Antibody Variants Against a DUF488 Family Protein

The target is a DUF488 family protein: MGAAAKVQVRRAYEAPATTDGTRVLVDRLWPRGLARAEASLDEWCKQVAPSTELRTWYAHDPERFEEFGRRYRQELAQPERAEALAHLRELARSATLTLLTATRQPEISEAQVLAELLRD

The starting antibody Fv, numbered sequentially along its heavy (H:) and light (L:) chains, with target residues left unprefixed: VH: QVQLQQWGAGLLKPSETLSLTCAVYGGSVSGYDYSWIRQPPGKGLEWIGEILGSGKTNYNPSLKSRVTMSVDTSKNQFSLKVSSVTAADTAVYFCARFREDVNYWDVWGKGTTVTVSS VL: QSVLTQPPSASGTPGQRVSISCSGSSSNIGADDVWWYQQLPGTAPKLLIFDNNHRPSGVPDRFSGSKSGTSASLAISGLRSEDEADYYCAAFDIPTVSTVFGTGTKVTVL

Here is the predicted structure of the unmutated complex.
């Protein structure tokens, strides 16, 4: 069961790889400075992104990542976000799913939280 | 507290190259994105372009062929060049730092007035 | 390149509410967020609103923003004489990989 190859996180600025499978941008905002053709997206799933209030509070502070993850998981239970998360689960069942983010440290991004949720 | 200080030649003749420098104080130039914005006399703001922390540049399509931006990490500075200037390039030029984590320009320079004579 | 359209002027008396519209397209305001800037004469712009309707620290709550479809609005309630300034909206335009500014609105306090 190659579970680790089913869902991965990459920066939107990295060159696309043929092994990426389905490429989904999960940021609410378009990555600054990225041309649409360069992104090579299959989908832009803004609906799953954390609220502006949570993002602004978090500001990608590593000391806040654990609490960010708890709060974001609470937001993901809201109907609109839960539907978006369910959609991502369906995409992950049919091919490798690559979650894209503009965040400089993807390991403490919303995409990392989503990948953890999608892998279980 | 981070501040931006900008300078450059204020008076140019047509066909010369505009060259402006912006220095970062109270922090590092590295790890941020930078923009230049200009404002002709009595007119609105116009985005000229940006240089990302990676070194990638994006320029306003109307100016793209004449604009170059760069970062000098050893001097903690970034710069703008606009070649082949005309009177239409007369403006106040601002430098600004963009913070991806908050998603806006958080620090602006005070502006440099550039006049292109006839 | 697209430009965001604003009325050239707006005015009110102290204590009134003034609203400024900003019209864009599906490729900028309709796809991404809106910023609002205040500019006093001879100074750099000052951020009032980011992410459509959020205020940075230090901006009074009498400034508010909203967005619907391809249009945005800045409202100034409780108008004060120090609010007399130029106001610009801004948005990212995805196809041109550019920030675009609005045409600007001069607010006059009568």
């Amino acid at each position: 069961m190659g579970a680790a190859a089913k869902v991965q996180v990459r920066r939107a600025y990295e060159a696309p790889a043929t092994t990426d499978g389905t490429r989904v941008l999960v940021d609410r905002l378009w990555p600054r400075g990225l041309a649409r053709a360069e992104a090579s997206l299959d989908e832009w799933c803004k609906q799953v992104a954390p609220s502006t209030e949570l993002r602004t509070w978090y500001a990608h502070d590593p000391e806040r990542f654990e609490e960010f993850g708890r709060r974001y998981r609470q937001e993901l239970a809201q109907p609109e976000r839960a539907e978006a998360l369910a959609h991502l689960r369906e995409l992950a069942r049919s091919a490798t799913l690559t979650l894209l983010t503009a965040t400089r440290q993807p390991e403490i991004s919303e995409a990392q939280v989503l990948a953890e949720l999608l892998r279980d | 507290q981070v501040q931006l200080q900008q300078w450059g030649a204020g008076l140019l003749k047509p066909s010369e190259t505009l060259s402006l420098t912006c220095a970062v104080y109270g922090g590092s130039v590295s790890g941020y994105d930078y923009s230049w914005i200009r404002q002709p006399p009595g007119k609105g703001l116009e985005w000229i372009g940006e240089i990302l922390g990676s070194g990638k540049t994006n320029y306003n399509p109307s100016l793209k062929s004449r604009v170059t931006m760069s970062v000098d990490t050893s001097k903690n500075q970034f710069s703008l060049k606009v070649s082949s200037v005309t009177a239409a390039d007369t403006a106040v030029y601002f430098c600004a730092r963009f913070r991806e984590d908050v998603n806006y320009w958080d620090v602006w320079g005070k502006g440099t007035t550039v006049t292109v004579s006839s | 390149q697209s430009v965001l359209t604003q009325p050239p002027s707006a005015s009110g008396t102290p204590g009134q509410r003034v609203s400024i519209s900003c019209s864009g397209s599906s490729s900028n305001i309709g796809a991404d967020d809106v910023w609002w800037y205040q500019q006093l004469p001879g100074t750099a712009p000052k951020l009032l609103i980011f992410d459509n309707n959020h205020r940075p620290s230090g901006v009074p709550d009498r400034f508010s923003g909203s967005k619907s479809g391809t249009s945005a609005s800045l409202a100034i309630s409780g108008l004060r004489s120090e609010d007399e300034a130029d106001y610009y909206c801004a948005a990212f335009d995805i196809p041109t990989v550019s920030t675009v500014f609005g045409t600007g609105t001069k607010v006059t306090v009568l």

All structures and binding effects here are computed predictions, not experimental findings.

L:H54 rests against T52 and E53 and hydrogen-bonds to E53. In which direction does L:H54K push predicted binding?

Prediction: Downward. Lysine keeps T52 and forms a salt bridge with E53, but no longer packs against it. A flat ring may suit this helix better than a flexible, charged chain.

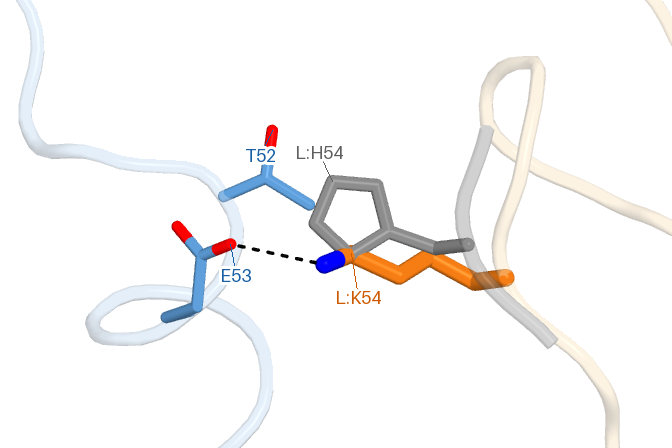
L:H54K beside T52 and E53, with the old side chain gray, the new one orange and target residues blue. Only one of the repeated predictions is pictured each time, with dashes for its possible hydrogen bonds; some don't hold up in repeat predictions, and the text doesn't count them.

Would the antibody be expected to bind better or worse after L:H54Y, which replaces the same histidine?

Prediction: Neither; it should be similar. Tyrosine reproduces both the packing and the hydrogen bond, so either polar ring seems to serve. The starting design remains the incumbent.

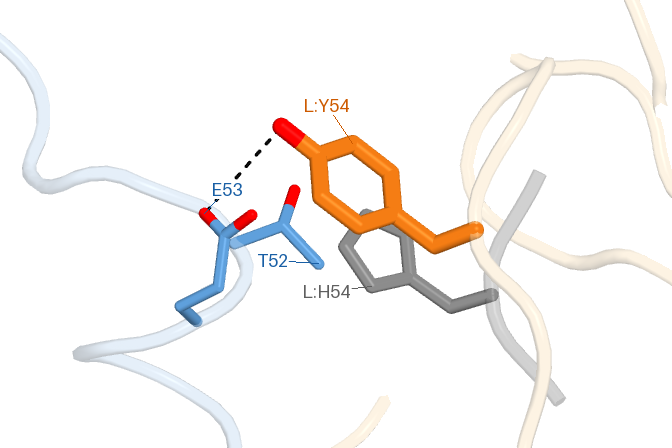
L:H54Y beside target residues T52 and E53.

H:G53, in CDR-H2, only grazes R104. How does the H:G53Y variant stack up against the incumbent?

Prediction: Ahead of it, and it becomes the incumbent. Tyrosine lies against R104 and hydrogen-bonds to R11. Its ring probably gives the arginine a broad surface that glycine cannot offer.

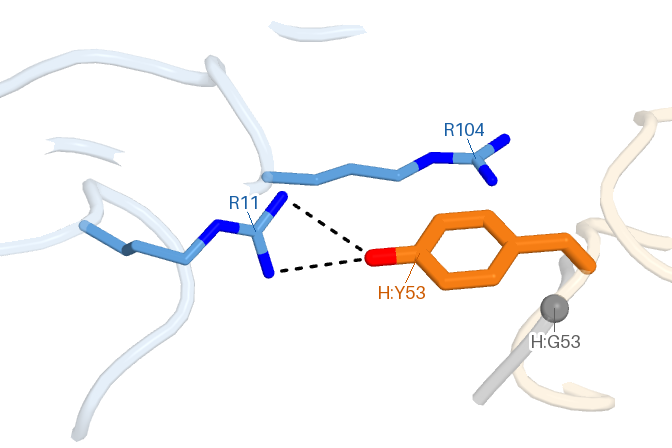
H:G53Y with target residues R11 and R104.

H:K56 pairs with E38 and hydrogen-bonds to the G33 backbone, while H:E100 forms a salt bridge with R104. Does H:K56S/H:E100R reduce predicted affinity?

Prediction: Yes, sharply. The complex cannot be modelled reliably, so the new contacts are unknown. Repulsion from R104 and loss of the E38 pairing are both plausible causes.

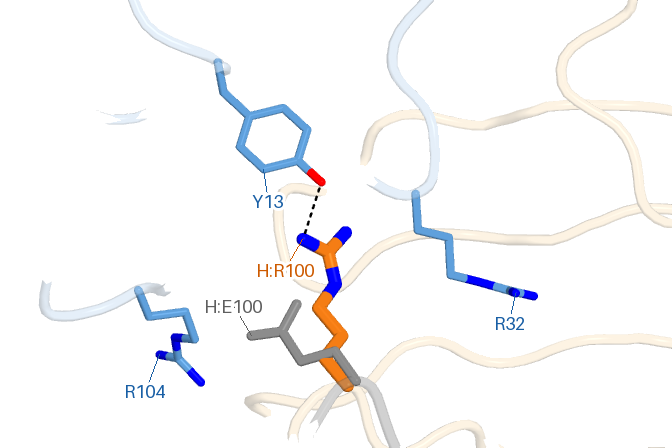
H:E100R with target residues Y13, R32 and R104.

Return to H:Y53, which touches R11 and R104. What does H:Y53N do to the modelled interaction?

Prediction: It loosens it. Asparagine scarcely reaches R104 and makes no bond to R11, suggesting that a small polar group cannot stand in for the ring.

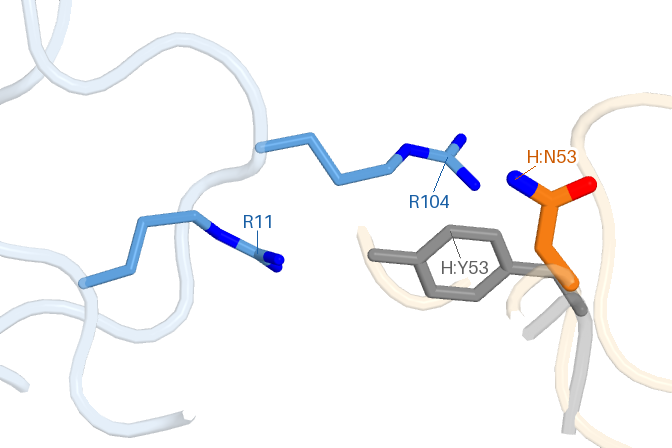
H:Y53N with target residues R11 and R104.

L:D51, in CDR-L2, forms salt bridges with R28 and R55 and hydrogen-bonds to T52. Which way does L:D51L move predicted binding?

Prediction: Nowhere much, and aspartate stays. Leucine gives up those bonds, and several neighboring contacts go too. It packs against L29 and T52, however, while H:E100 meets R32, and this packing may offset the losses.

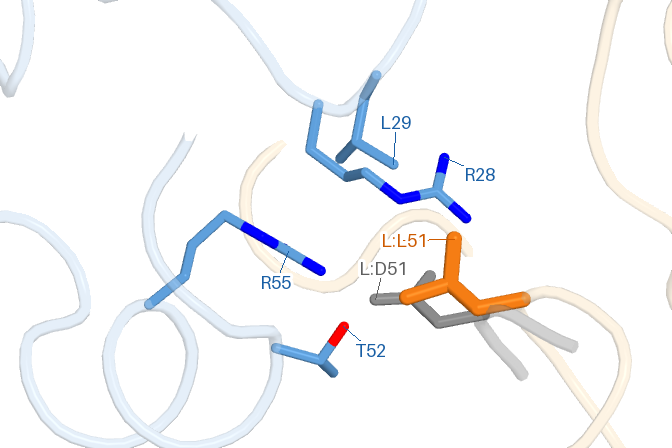
L:D51L among target residues R28, L29, T52 and R55.

Should binding be better or worse after H:Y53W, which enlarges the ring touching R11 and R104?

Prediction: Neither, so tyrosine stays. Tryptophan covers R104 without bonding to R11, which suggests that aromatic packing matters more here than the hydrogen bond.

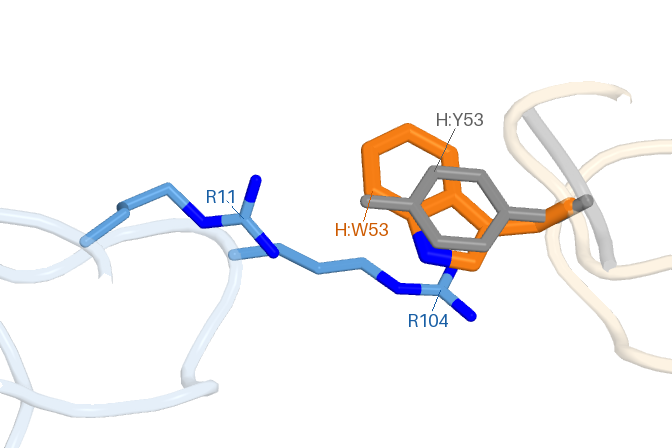
H:Y53W with target residues R11 and R104.

H:E100 pairs with R104, and the backbone of L:A31 hydrogen-bonds to K46. How does H:E100R/L:A31R compare with the incumbent?

Prediction: Far behind it. No trustworthy structure emerges. Both mutations put positive charge near basic target residues, so repulsion is likely. H:E100R has now appeared in two heavy losses, though never alone.

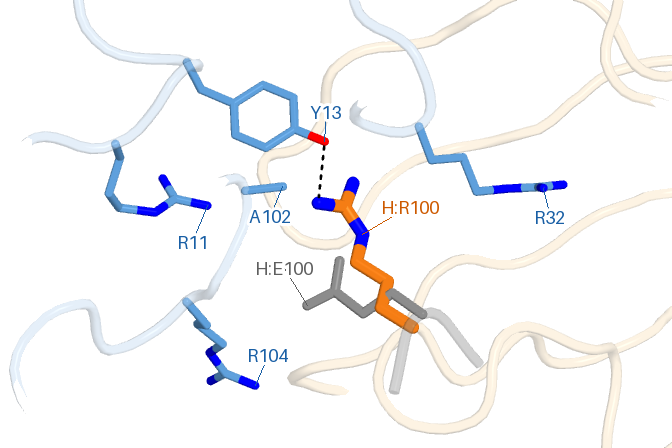
H:E100R with target residues R11, Y13, R32, A102 and R104.

H:F98, in CDR-H3, leans on R32, and L:I94, in CDR-L3, on W30 and W44. Does H:F98Y/L:I94Y lower computed affinity?

Prediction: Yes, it lowers it. H:Y98 adds a hydrogen bond to R32, but L:Y94 exchanges W44 for R36, and L:F92 loses W30. Disturbed packing around the tryptophans may outweigh the new bond, although the mutations are not separated.

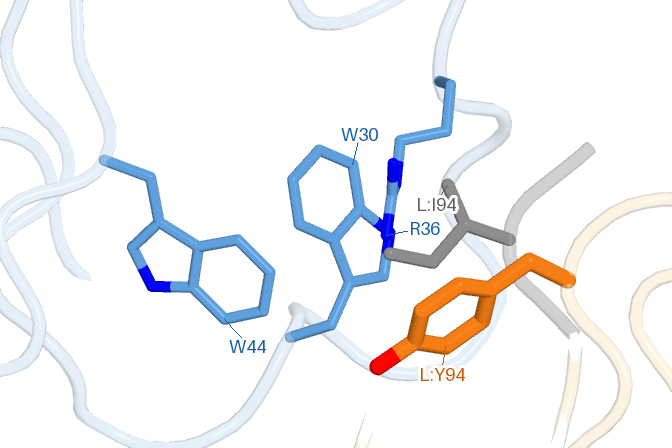
L:I94Y among target residues W30, R36 and W44.

Take that isoleucine against W30 and W44 by itself. What does L:I94W do to the modelled interaction?

Prediction: It weakens it. The new side chain contacts R36 instead of either tryptophan, L:F92 again loses W30, and L:D33 loses its packing with L29. Large rings appear to fit poorly here.

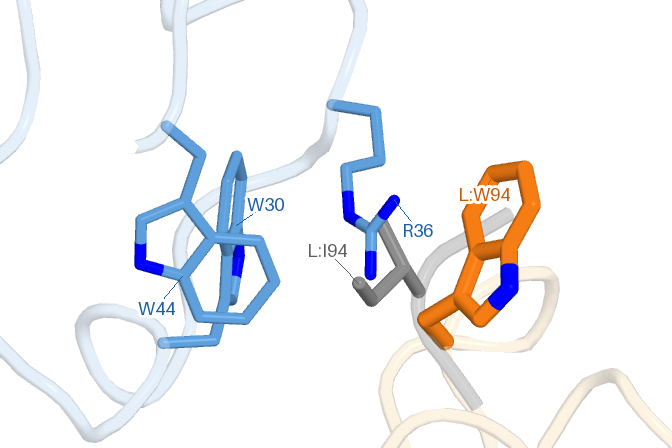
L:I94W among target residues W30, R36 and W44.

H:K56 engages G33 and E38, while L:D51 engages R28, T52 and R55. In which direction does H:K56H/L:D51T push predicted binding?

Prediction: Steeply downward. Histidine keeps the bond to G33 and threonine still touches T52, but both positions lose their salt bridges, and L:V97 leaves A35. Unlike leucine earlier, threonine gains no L29 contact that might compensate. Either mutation, or both, could be responsible.

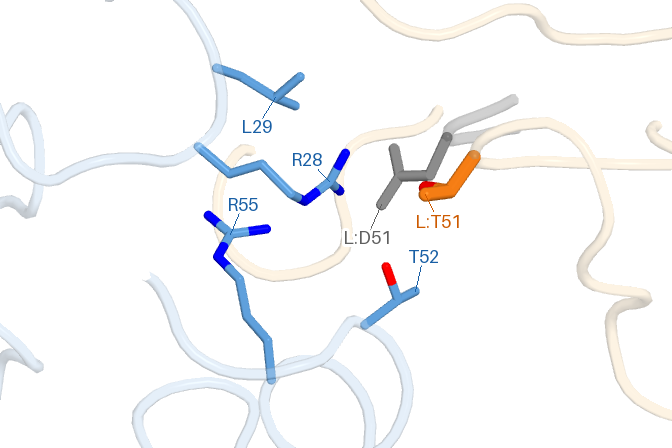
L:D51T among target residues R28, L29, T52 and R55.

L:D33 pairs with R28 and touches L29, and the framework residue L:F50 sits against T56. Would we expect better or worse binding after L:D33Y/L:F50L?

Prediction: Worse, apparently. Tyrosine retains only L29, leucine merely brushes R55 and T56, and contacts elsewhere with W44, E53 and R55 disappear. The cost may be spread across these losses.

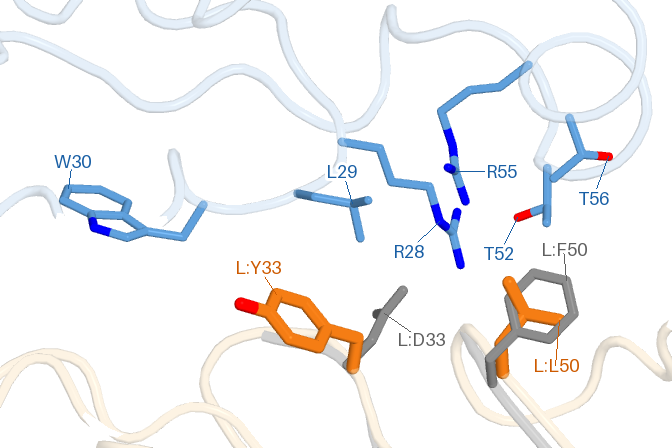
L:D33Y/L:F50L with target residues R28, L29, W30, T52, R55 and T56.

H:Y53 contacts R11 and R104, and L:D33 contacts R28 and L29. Where does H:Y53F/L:D33N stand against the incumbent?

Prediction: Roughly level, and it is not adopted. Packing against R104 and L29 survives. The R11 bond, the R28 salt bridge and the contact of L:F50 with T56 go, while L:D32 gains a bond to the W30 backbone. Again, the ring seems to be what H:53 needs.

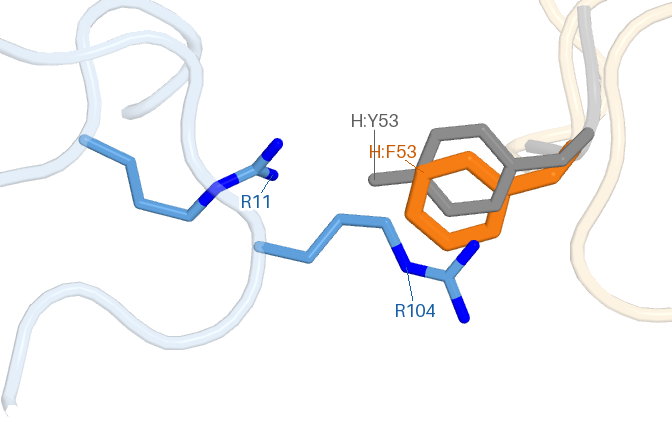
H:Y53F with target residues R11 and R104.

H:N103 lies against L29, and L:D32 only skims L29 and W30. Does H:N103I/L:D32F reduce predicted affinity?

Prediction: Yes, greatly. Isoleucine keeps L29 and phenylalanine settles against L29 and W30, yet hydrogen bonds to K46 and R55 and packing with T56 vanish elsewhere. The added hydrophobic bulk may displace neighboring loops.

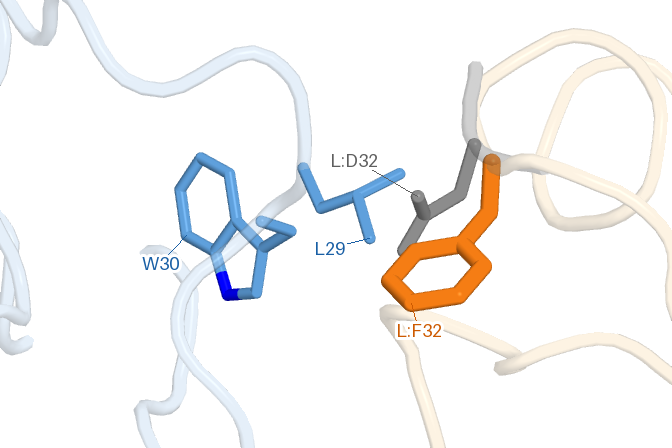
L:D32F beside target residues L29 and W30.

H:D101, in CDR-H3, hydrogen-bonds to R55 through its backbone, while L:P95 has no lasting contact with the target. What does H:D101Y/L:P95V do to the modelled interaction?

Prediction: It tightens it greatly, and this variant becomes the incumbent. Tyrosine keeps the R55 bond, spreads across A59, H60, T103 and R104, and bonds to the R104 backbone. Valine hardly reaches A35, but its neighbor L:I94 gains a backbone bond with R36. Some contacts go, including the salt bridge from H:K56 to E38. The tyrosine's broad packing is a plausible cause, though removing proline may also let CDR-L3 settle differently.

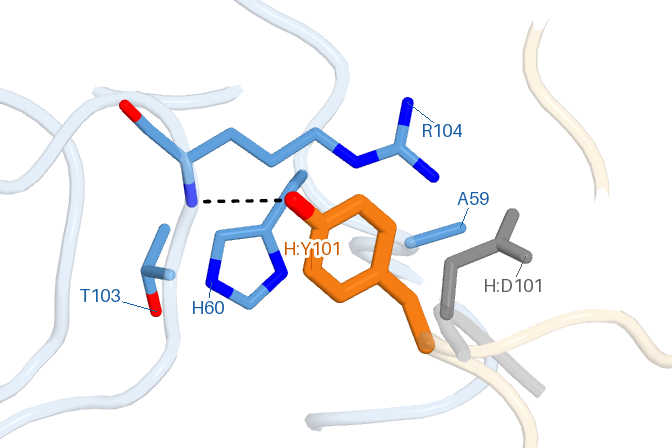
H:D101Y among target residues A59, H60, T103 and R104.

H:F98 rests on R32 and L:F92 on W30. Should the antibody bind better or worse after H:F98N/L:F92L?

Prediction: Better, and both mutations are kept. The smaller side chains retain the same partners. H:D33 gains a salt bridge to R104 as H:E100 trades its own for a bond to H60, and the H:R99 backbone bonds to R32. H:Y101 loses its H60 packing and its R104 backbone bond. Reduced bulk may let the loops rearrange, but the contacts give no clear explanation.

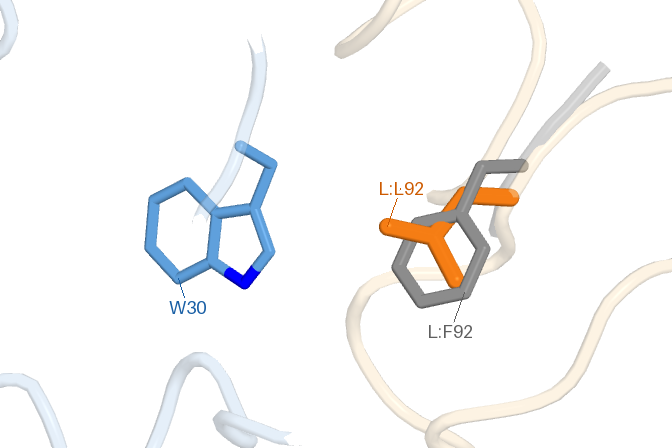
L:F92L beside target residue W30.

The best design overall carries H:G53Y/H:F98N/H:D101Y/L:F92L/L:P95V and is predicted to bind far better than the start: VH: QVQLQQWGAGLLKPSETLSLTCAVYGGSVSGYDYSWIRQPPGKGLEWIGEILYSGKTNYNPSLKSRVTMSVDTSKNQFSLKVSSVTAADTAVYFCARNREYVNYWDVWGKGTTVTVSS VL: QSVLTQPPSASGTPGQRVSISCSGSSSNIGADDVWWYQQLPGTAPKLLIFDNNHRPSGVPDRFSGSKSGTSASLAISGLRSEDEADYYCAALDIVTVSTVFGTGTKVTVL

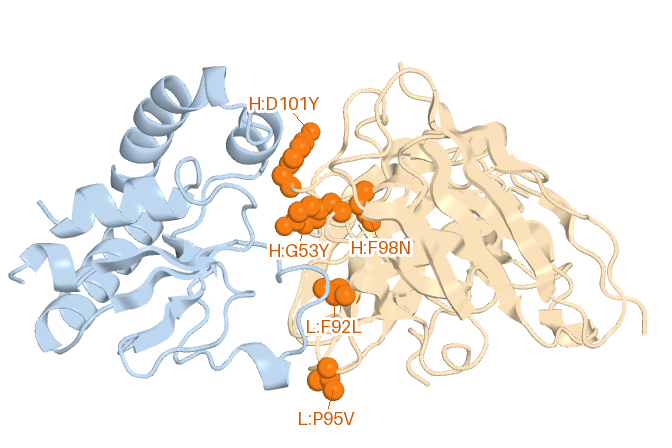
The final complex, with the target pale blue, the antibody pale orange and side chains that differ from the start as orange spheres.

What, then, does this target want from a binder? The predictions favor an aromatic ring at H:53 against R104, isoleucine over large rings at L:94 beside W30, and histidine or tyrosine over lysine at L:54. They also favor H:Y101 together with L:V95, and the smaller H:N98 together with L:L92, each supported only as a pair.

Acidic residues at H:33, H:100, L:33 and L:51 face the target's many arginines, though some salt bridges appear dispensable when other contacts replace them, as with leucine at L:51. Judging from paired mutations, the predictions discourage adding arginine near this basic surface, giving up the charges at H:56 and L:51 together, and making both H:103 and L:32 hydrophobic.